Student: The target is the probable transcription termination protein NusA from an Altiarchaeales archaeon: MSRIKISADDLQLIKLFEKTTGARVKDCVHGEGAIGFIVAEGDMGLAIGKNGSKIKKVKDAMKSNIIVVEYSDNESNFLKNIFHPVPVKKLDLTMQDGKKSAKIQVAKKDRGKAIGEGGVKIKMARIIAERHHNIAEIILQTV

The starting minibinder is: MIEGDSLEDVVEELYKAKNDEELEIQLFYLYGFLRRVKKMSVDEASDLLEEYAKKYEKIKKEEQ

Here is the predicted structure of the unmutated complex.
Amino acid sequence: MSRIKISADDLQLIKLFEKTTGARVKDCVHGEGAIGFIVAEGDMGLAIGKNGSKIKKVKDAMKSNIIVVEYSDNESNFLKNIFHPVPVKKLDLTMQDGKKSAKIQVAKKDRGKAIGEGGVKIKMARIIAERHHNIAEIILQTV
Amino acid sequence: MIEGDSLEDVVEELYKAKNDEELEIQLFYLYGFLRRVKKMSVDEASDLLEEYAKKYEKIKKEEQ
Repeated sequence: MSRIKISADDLQLIKLFEKTTGARVKDCVHGEGAIGFIVAEGDMGLAIGKNGSKIKKVKDAMKSNIIVVEYSDNESNFLKNIFHPVPVKKLDLTMQDGKKSAKIQVAKKDRGKAIGEGGVKIKMARIIAERHHNIAEIILQTV
Repeated sequence: MIEGDSLEDVVEELYKAKNDEELEIQLFYLYGFLRRVKKMSVDEASDLLEEYAKKYEKIKKEEQ
């Protein structure tokens, strides 16, 4: 759990994010097409800012697509937080031979948003879930 | 920052969203408000967020 390593470059990005938003950042993750920031529980509003005022400044400063995820020690809550604001209709966690697999069900109308343009959201979700909760697989389904 | 707003103020800004990008930002902000100011659980905040998202859709249909 506490074995997350953060590079020196990522520490600088975290400092900039925290200075810009006031949110406490637990991790910075690079995905294909986005930078993900894991913020402390309760700090999502600070990260976004009223009318997006803070997240827009972060995007401008970093010239990147930014994904913000609220941290949770609870695997189920963390997985739901990754896909927010897309409602997770059903979540099934299984474990076989020490490998965790998450089945995430969303409404048909939300499938595109859960995947994200160019798959950016689902790709980031897989990186973050593996890194923080050792979830080896995410299977996205519709209901 | 967040603690200065009422739920009604946050929801009114949500209803002003003009496109999917603005809607997403407002949903994130509302979620953060529900979690921190109203101290709702992940599930409670998510359920209420979905309710407001449905109301947004209804309002936008009526404006057509």

Tutor: All structures and binding effects here are model predictions, not experimental results.

Student: What does p.Arg36His + p.Glu50Asn do to the binder?

Tutor: Arg36 forms a salt bridge with target Asp43 and a hydrogen bond to the Gly42 backbone, despite the target's positive Arg24 nearby. Glu50 rests on target Pro87 and pairs with Lys89. Predicted binding is far weaker, with no reliable placement of the binder. Both charges go at once, so neither loss can be singled out.

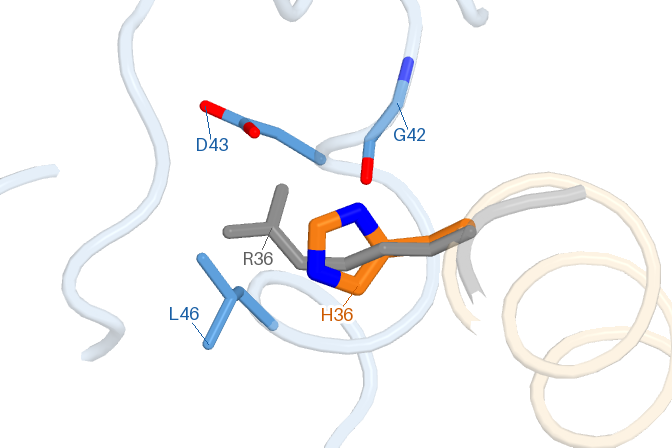
Binder p.Arg36His near target Gly42, Asp43 and Leu46, with the old side chain gray, the new one orange and target residues blue. Only one of the repeated predictions is pictured each time, with dashes for its possible hydrogen bonds; the discussion ignores those that don't recur across predictions.

Student: And p.Arg36Gln + p.Glu57Asp?

Tutor: Besides Arg36, this changes Glu57, which pairs with target Lys109. The mutant underperforms badly in silico. Gln36 only grazes Gly42, and Asp57 has no lasting contact. Neutral glutamine cannot form a salt bridge, and aspartate may be too short to.

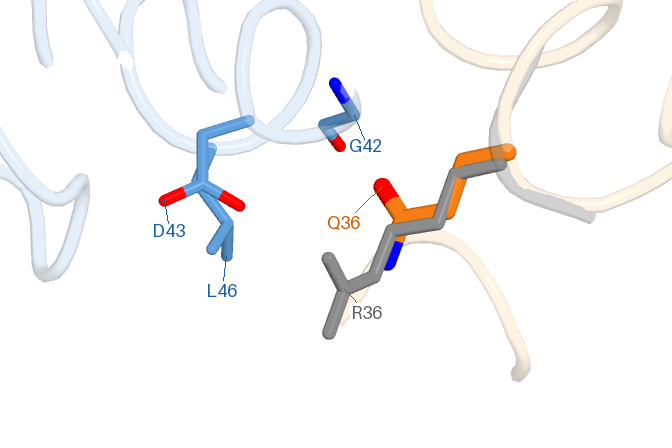
Binder p.Arg36Gln near target Gly42, Asp43 and Leu46.

Student: What about p.Glu21Arg + p.Glu50Ile?

Tutor: Glu21 has no consistent partner, while Glu50 meets target Pro87 and Lys89. The pair is predicted to weaken binding greatly, leaving the binding position uncertain. Added net positive charge may suit this lysine-rich surface poorly.

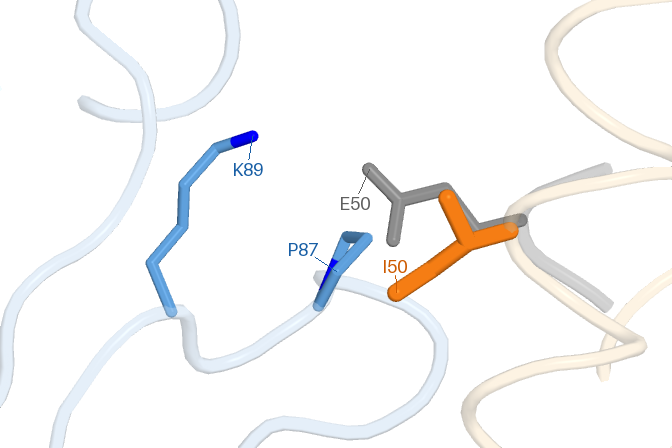
Binder p.Glu50Ile near target Pro87 and Lys89.

Student: How does p.Glu13Asp + p.Leu49Phe fare?

Tutor: Glu13 brushes target Asn51, and Leu49 lies against Pro85. Predicted binding is weaker. Asp13 skims Lys50 and Asn51, Phe49 still meets Pro85, and binder Ile25 settles against Asn51. These contacts do not explain the decline.

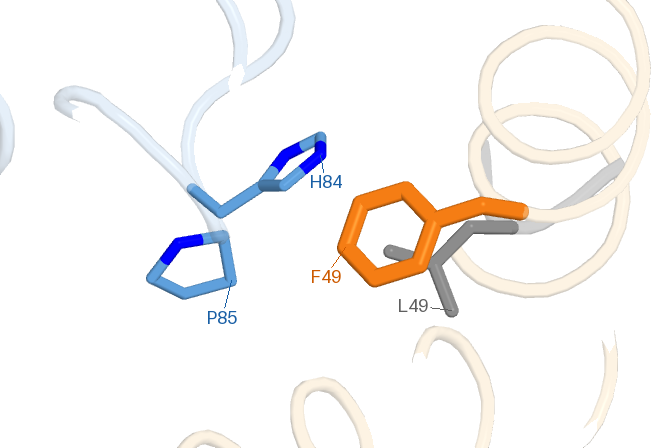
Binder p.Leu49Phe near target His84 and Pro85.

Student: What happens with p.Arg36Phe alone?

Tutor: This replaces the partner of target Gly42 and Asp43. The mutant underperforms by a wide margin in silico, and no dependable complex emerges. Here position 36 is isolated: a phenyl ring offers neither charge nor hydrogen-bond donors, which probably also explains part of the histidine and glutamine results.

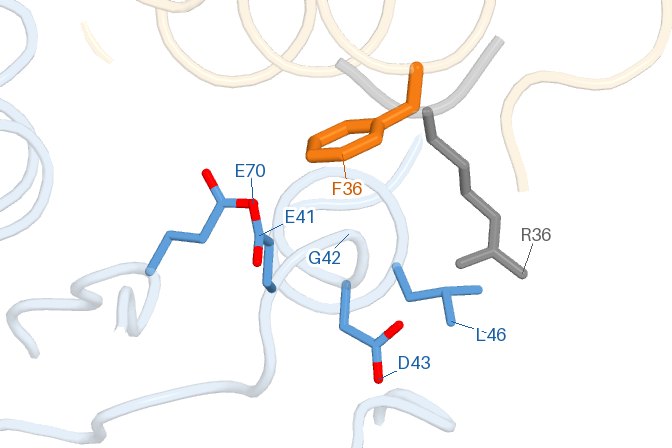
Binder p.Arg36Phe near target Glu41, Gly42, Asp43, Leu46 and Glu70.

Student: And p.Ile25His + p.Val42Tyr?

Tutor: Ile25 lightly touches target Ile48, Asn51, Gly52 and Lys56, while Val42 nestles against Asn77 and Lys80. Predicted binding is much weaker, with no clear docking arrangement. Tyrosine may be too bulky there, but histidine could also be responsible.

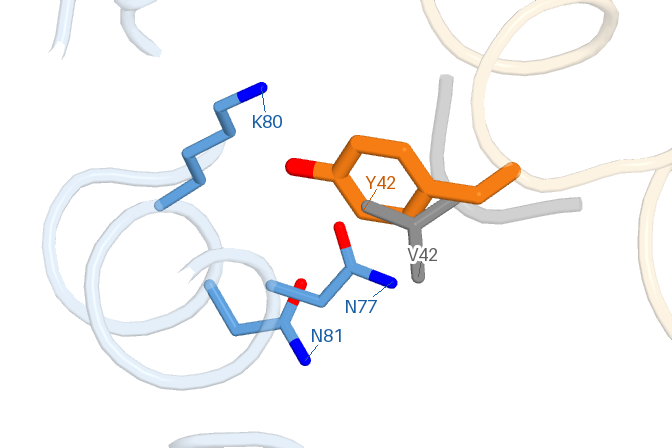
Binder p.Val42Tyr near target Asn77, Lys80 and Asn81.

Student: What about p.Arg35Gln + p.Asp43Glu?

Tutor: Arg35 forms salt bridges with target Glu41 and Glu70, and the binder's Asp43 with target Lys80. The replacements are predicted to weaken binding sharply, and the binder cannot be placed with confidence. Removing a positive charge from between two acids is the likelier cause, though it is not tested alone.

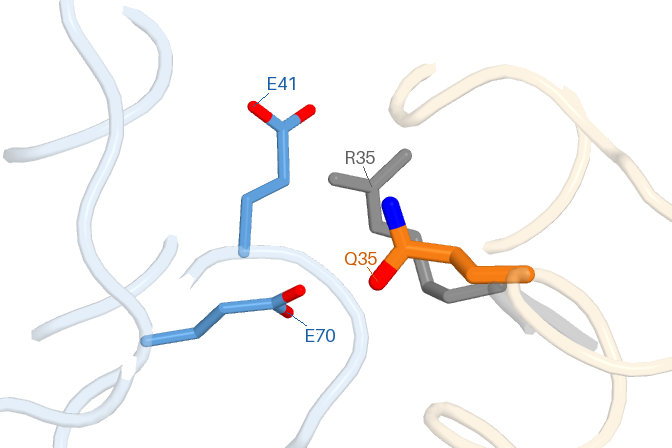
Binder p.Arg35Gln near target Glu41 and Glu70.

Student: How does p.Glu13Leu + p.Val42Ala compare?

Tutor: Glu13 is at the edge of target Asn51, and Val42 against Asn77 and Lys80. The mutant falls far behind in silico. Leu13 reaches Lys50, but Ala42 loses contact. Binder Tyr31 gains packing on Glu70 but loses its hydrogen bond to Asn81, Tyr29 leaves Ile48, and the bridge to Lys80 breaks. Alanine may be too small to brace this region.

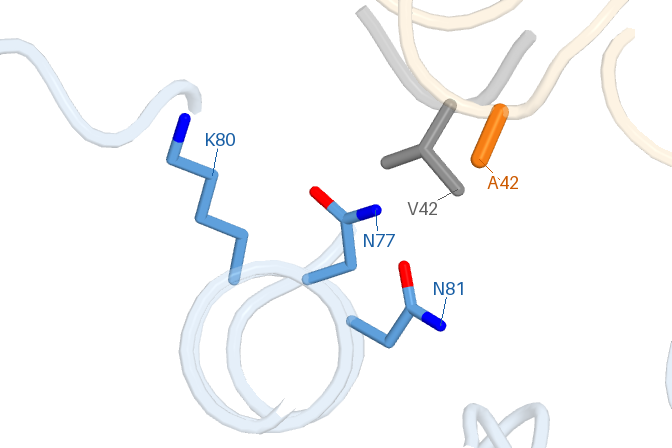
Binder p.Val42Ala near target Asn77, Lys80 and Asn81.

Student: And p.Glu13Ala + p.Glu24His?

Tutor: Glu13 grazes target Asn51, and Glu24 leans on Pro85. Predicted binding is far weaker, although the new residues keep those contacts. The loss of negative charge might matter, but the contacts offer no explanation.

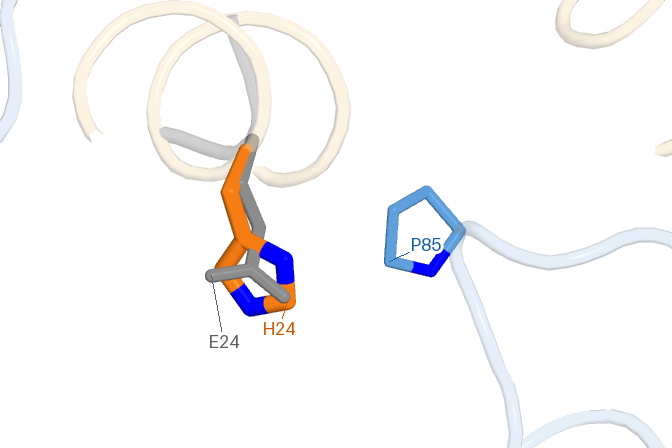
Binder p.Glu24His near target Pro85.

Student: What does p.Ile2Leu + p.Gln26Leu do?

Tutor: Ile2, in the opening loop, covers target Gly45, and Gln26 hydrogen-bonds to Asn51. This mutant underperforms in silico. Leu2 keeps Gly45, whereas Leu26 hardly reaches Asn51 and has no polar side-chain group. The missing hydrogen bond is a plausible cause.

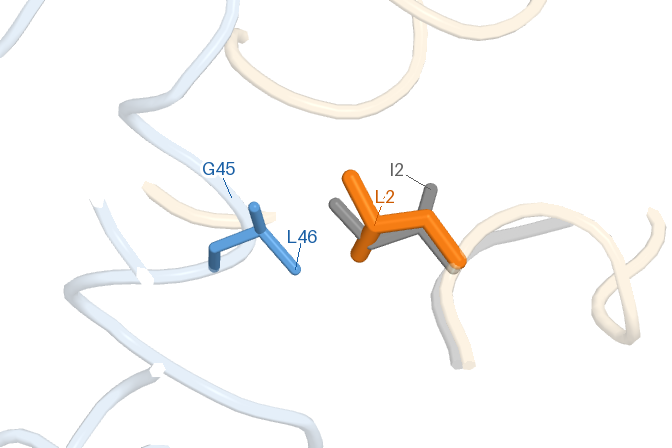
Binder p.Ile2Leu near target Gly45 and Leu46.

Student: What about p.Asp5Glu?

Tutor: Asp5, in the same loop, rests against target Lys50 and forms a salt bridge with it. The replacement is predicted to strengthen binding, giving the best design so far. Glu5 keeps the bridge, while binder Ile2 moves from Gly45 to Lys50, Met1 takes over Gly45, and Ile25 meets Asn51. The longer side chain may let the loop settle more comfortably.

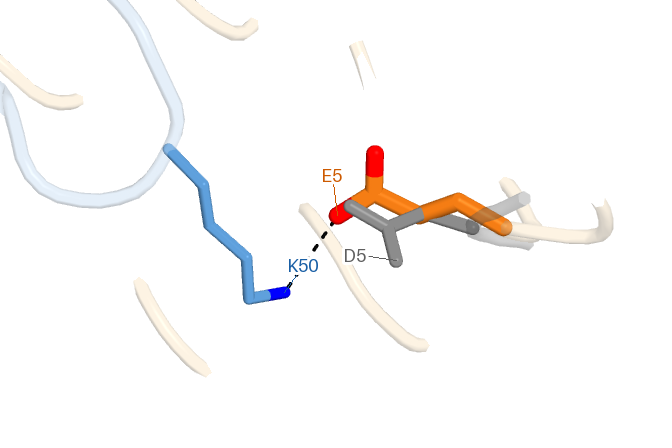
Binder p.Asp5Glu near target Lys50.

Student: With Glu5 kept, how does p.Ser46Leu + p.Leu49Ile fare?

Tutor: In the third helix, Ser46 hydrogen-bonds to target His84, and Leu49 touches Pro85. The mutant outperforms the best design so far in silico and replaces it. Leu46 lies against Lys80 and His84, and Ile49 shifts to His84. The backbone of binder Leu27 gains a hydrogen bond to His84, and Tyr31 gains packing on Met44 and Glu70, though Val42 leaves Lys80. A snugger fit around His84 may be the reason, but neither replacement can take sole credit.

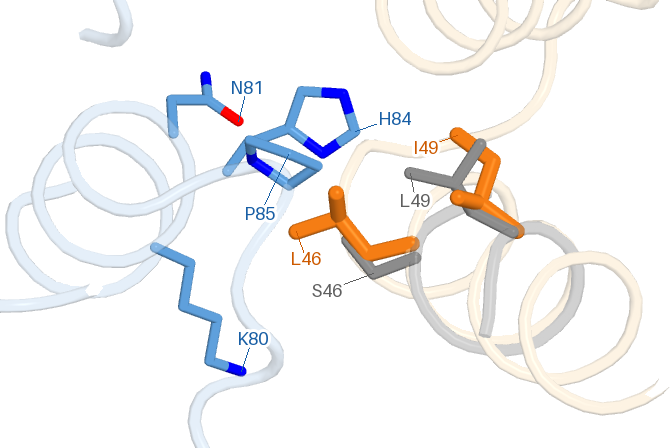
Binder p.Ser46Leu + p.Leu49Ile near target Lys80, Asn81, His84 and Pro85.

Student: And p.Phe28Leu + p.Leu46Ser on that design?

Tutor: Phe28, in the second helix, sits among target Met44, Ile48, His84 and Pro85, while Leu46 meets Lys80 and His84. Predicted binding is stronger, making this the best design so far. Leu28 keeps its neighbors except Met44. Binder Ser46 and Tyr31 hydrogen-bond to His84, Glu13 does so to Asn51, and Ile49 returns to Pro85. The Leu27 hydrogen bond goes, as does packing by Ile25 on Asn51 and Tyr31 on Glu70. The smaller Leu28 may let its neighbors seat better, though the restored serine could contribute.

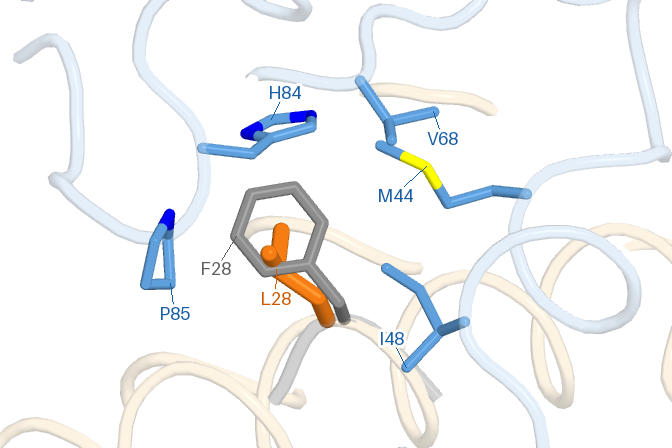
Binder p.Phe28Leu near target Met44, Ile48, Val68, His84 and Pro85.

Student: What does p.Glu24Arg + p.Leu28Ile do from there?

Tutor: Both residues touch target Pro85, and Leu28 also meets Ile48 and His84. The pair is predicted to weaken binding greatly. Arg24 keeps Pro85 but approaches target Lys59, probably causing repulsion, and Ile28 loses His84. Binder Tyr31 leaves Met44, and the opening loop reverts toward its starting contacts.

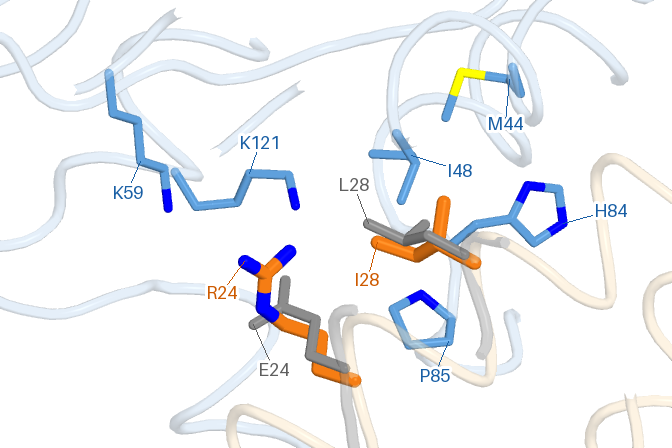
Binder p.Glu24Arg + p.Leu28Ile near target Met44, Ile48, Lys59, His84, Pro85 and Lys121.

Student: What about p.Glu50Asp?

Tutor: Glu50 contacts target Pro87 and Lys89. Predicted binding is essentially unchanged, so Glu50 stays. Asp50 keeps Pro87 without the salt bridge. That bridge therefore seems dispensable here, and its loss alone is unlikely to explain the asparagine and isoleucine mutants.

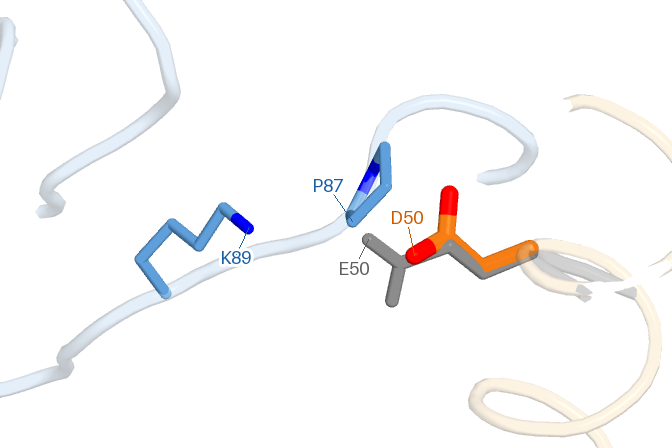
Binder p.Glu50Asp near target Pro87 and Lys89.

Student: And p.Leu28Ile alone?

Tutor: Leu28 lies against target Ile48, His84 and Pro85. The mutant underperforms in silico. Ile28 loses His84, perhaps because it branches closer to the backbone. The drop is smaller than with p.Glu24Arg included, suggesting that the arginine carries its own cost.

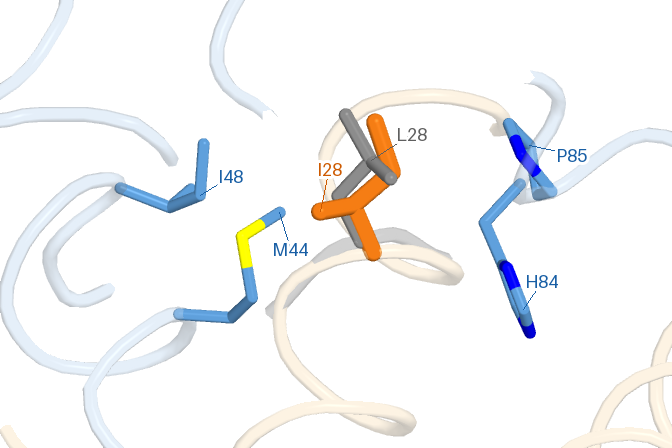
Binder p.Leu28Ile near target Met44, Ile48, His84 and Pro85.

Student: Which design is best overall?

Tutor: It carries p.Asp5Glu + p.Phe28Leu + p.Leu49Ile, with a confidently modelled interface and far stronger predicted binding than the start: MIEGESLEDVVEELYKAKNDEELEIQLLYLYGFLRRVKKMSVDEASDLIEEYAKKYEKIKKEEQ

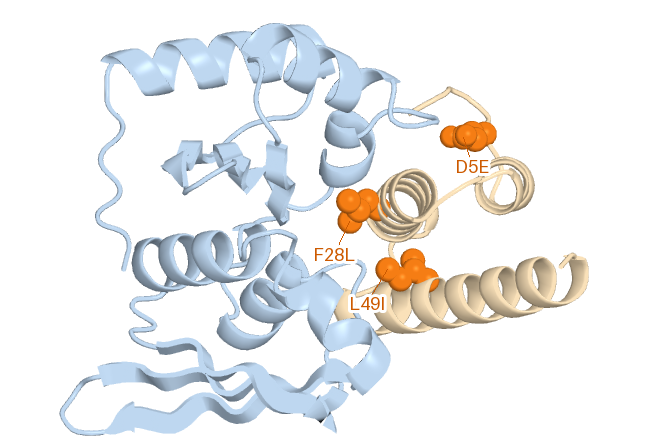
The final complex, with the target pale blue, the binder pale orange and side chains that differ from the start as orange spheres.

Student: What does this target want from a binder?

Tutor: The predictions favor a nonpolar center, with binder Leu27, Leu28, Tyr29 and Ile49 covering the patch formed by target Ile48, His84 and Pro85. Leucine beats isoleucine at 28, and the best design has compact aliphatic residues at 42 and 49. Hydrogen bonds surround this center: binder Tyr31 to target Glu70, Asn81 and His84, Ser46 to His84, and Glu13 and Gln26 to Asn51.

They also favor matched charges: arginine at 36 for target Asp43, probably arginine at 35 for Glu41 and Glu70, glutamate at 5 for Lys50, and aspartate at 43 for Lys80. Either acid serves at 50. They argue against replacing Arg36 and, less certainly because those replacements come in pairs, against a positive charge at 24, a much larger or smaller residue at 42, and a nonpolar one at 26.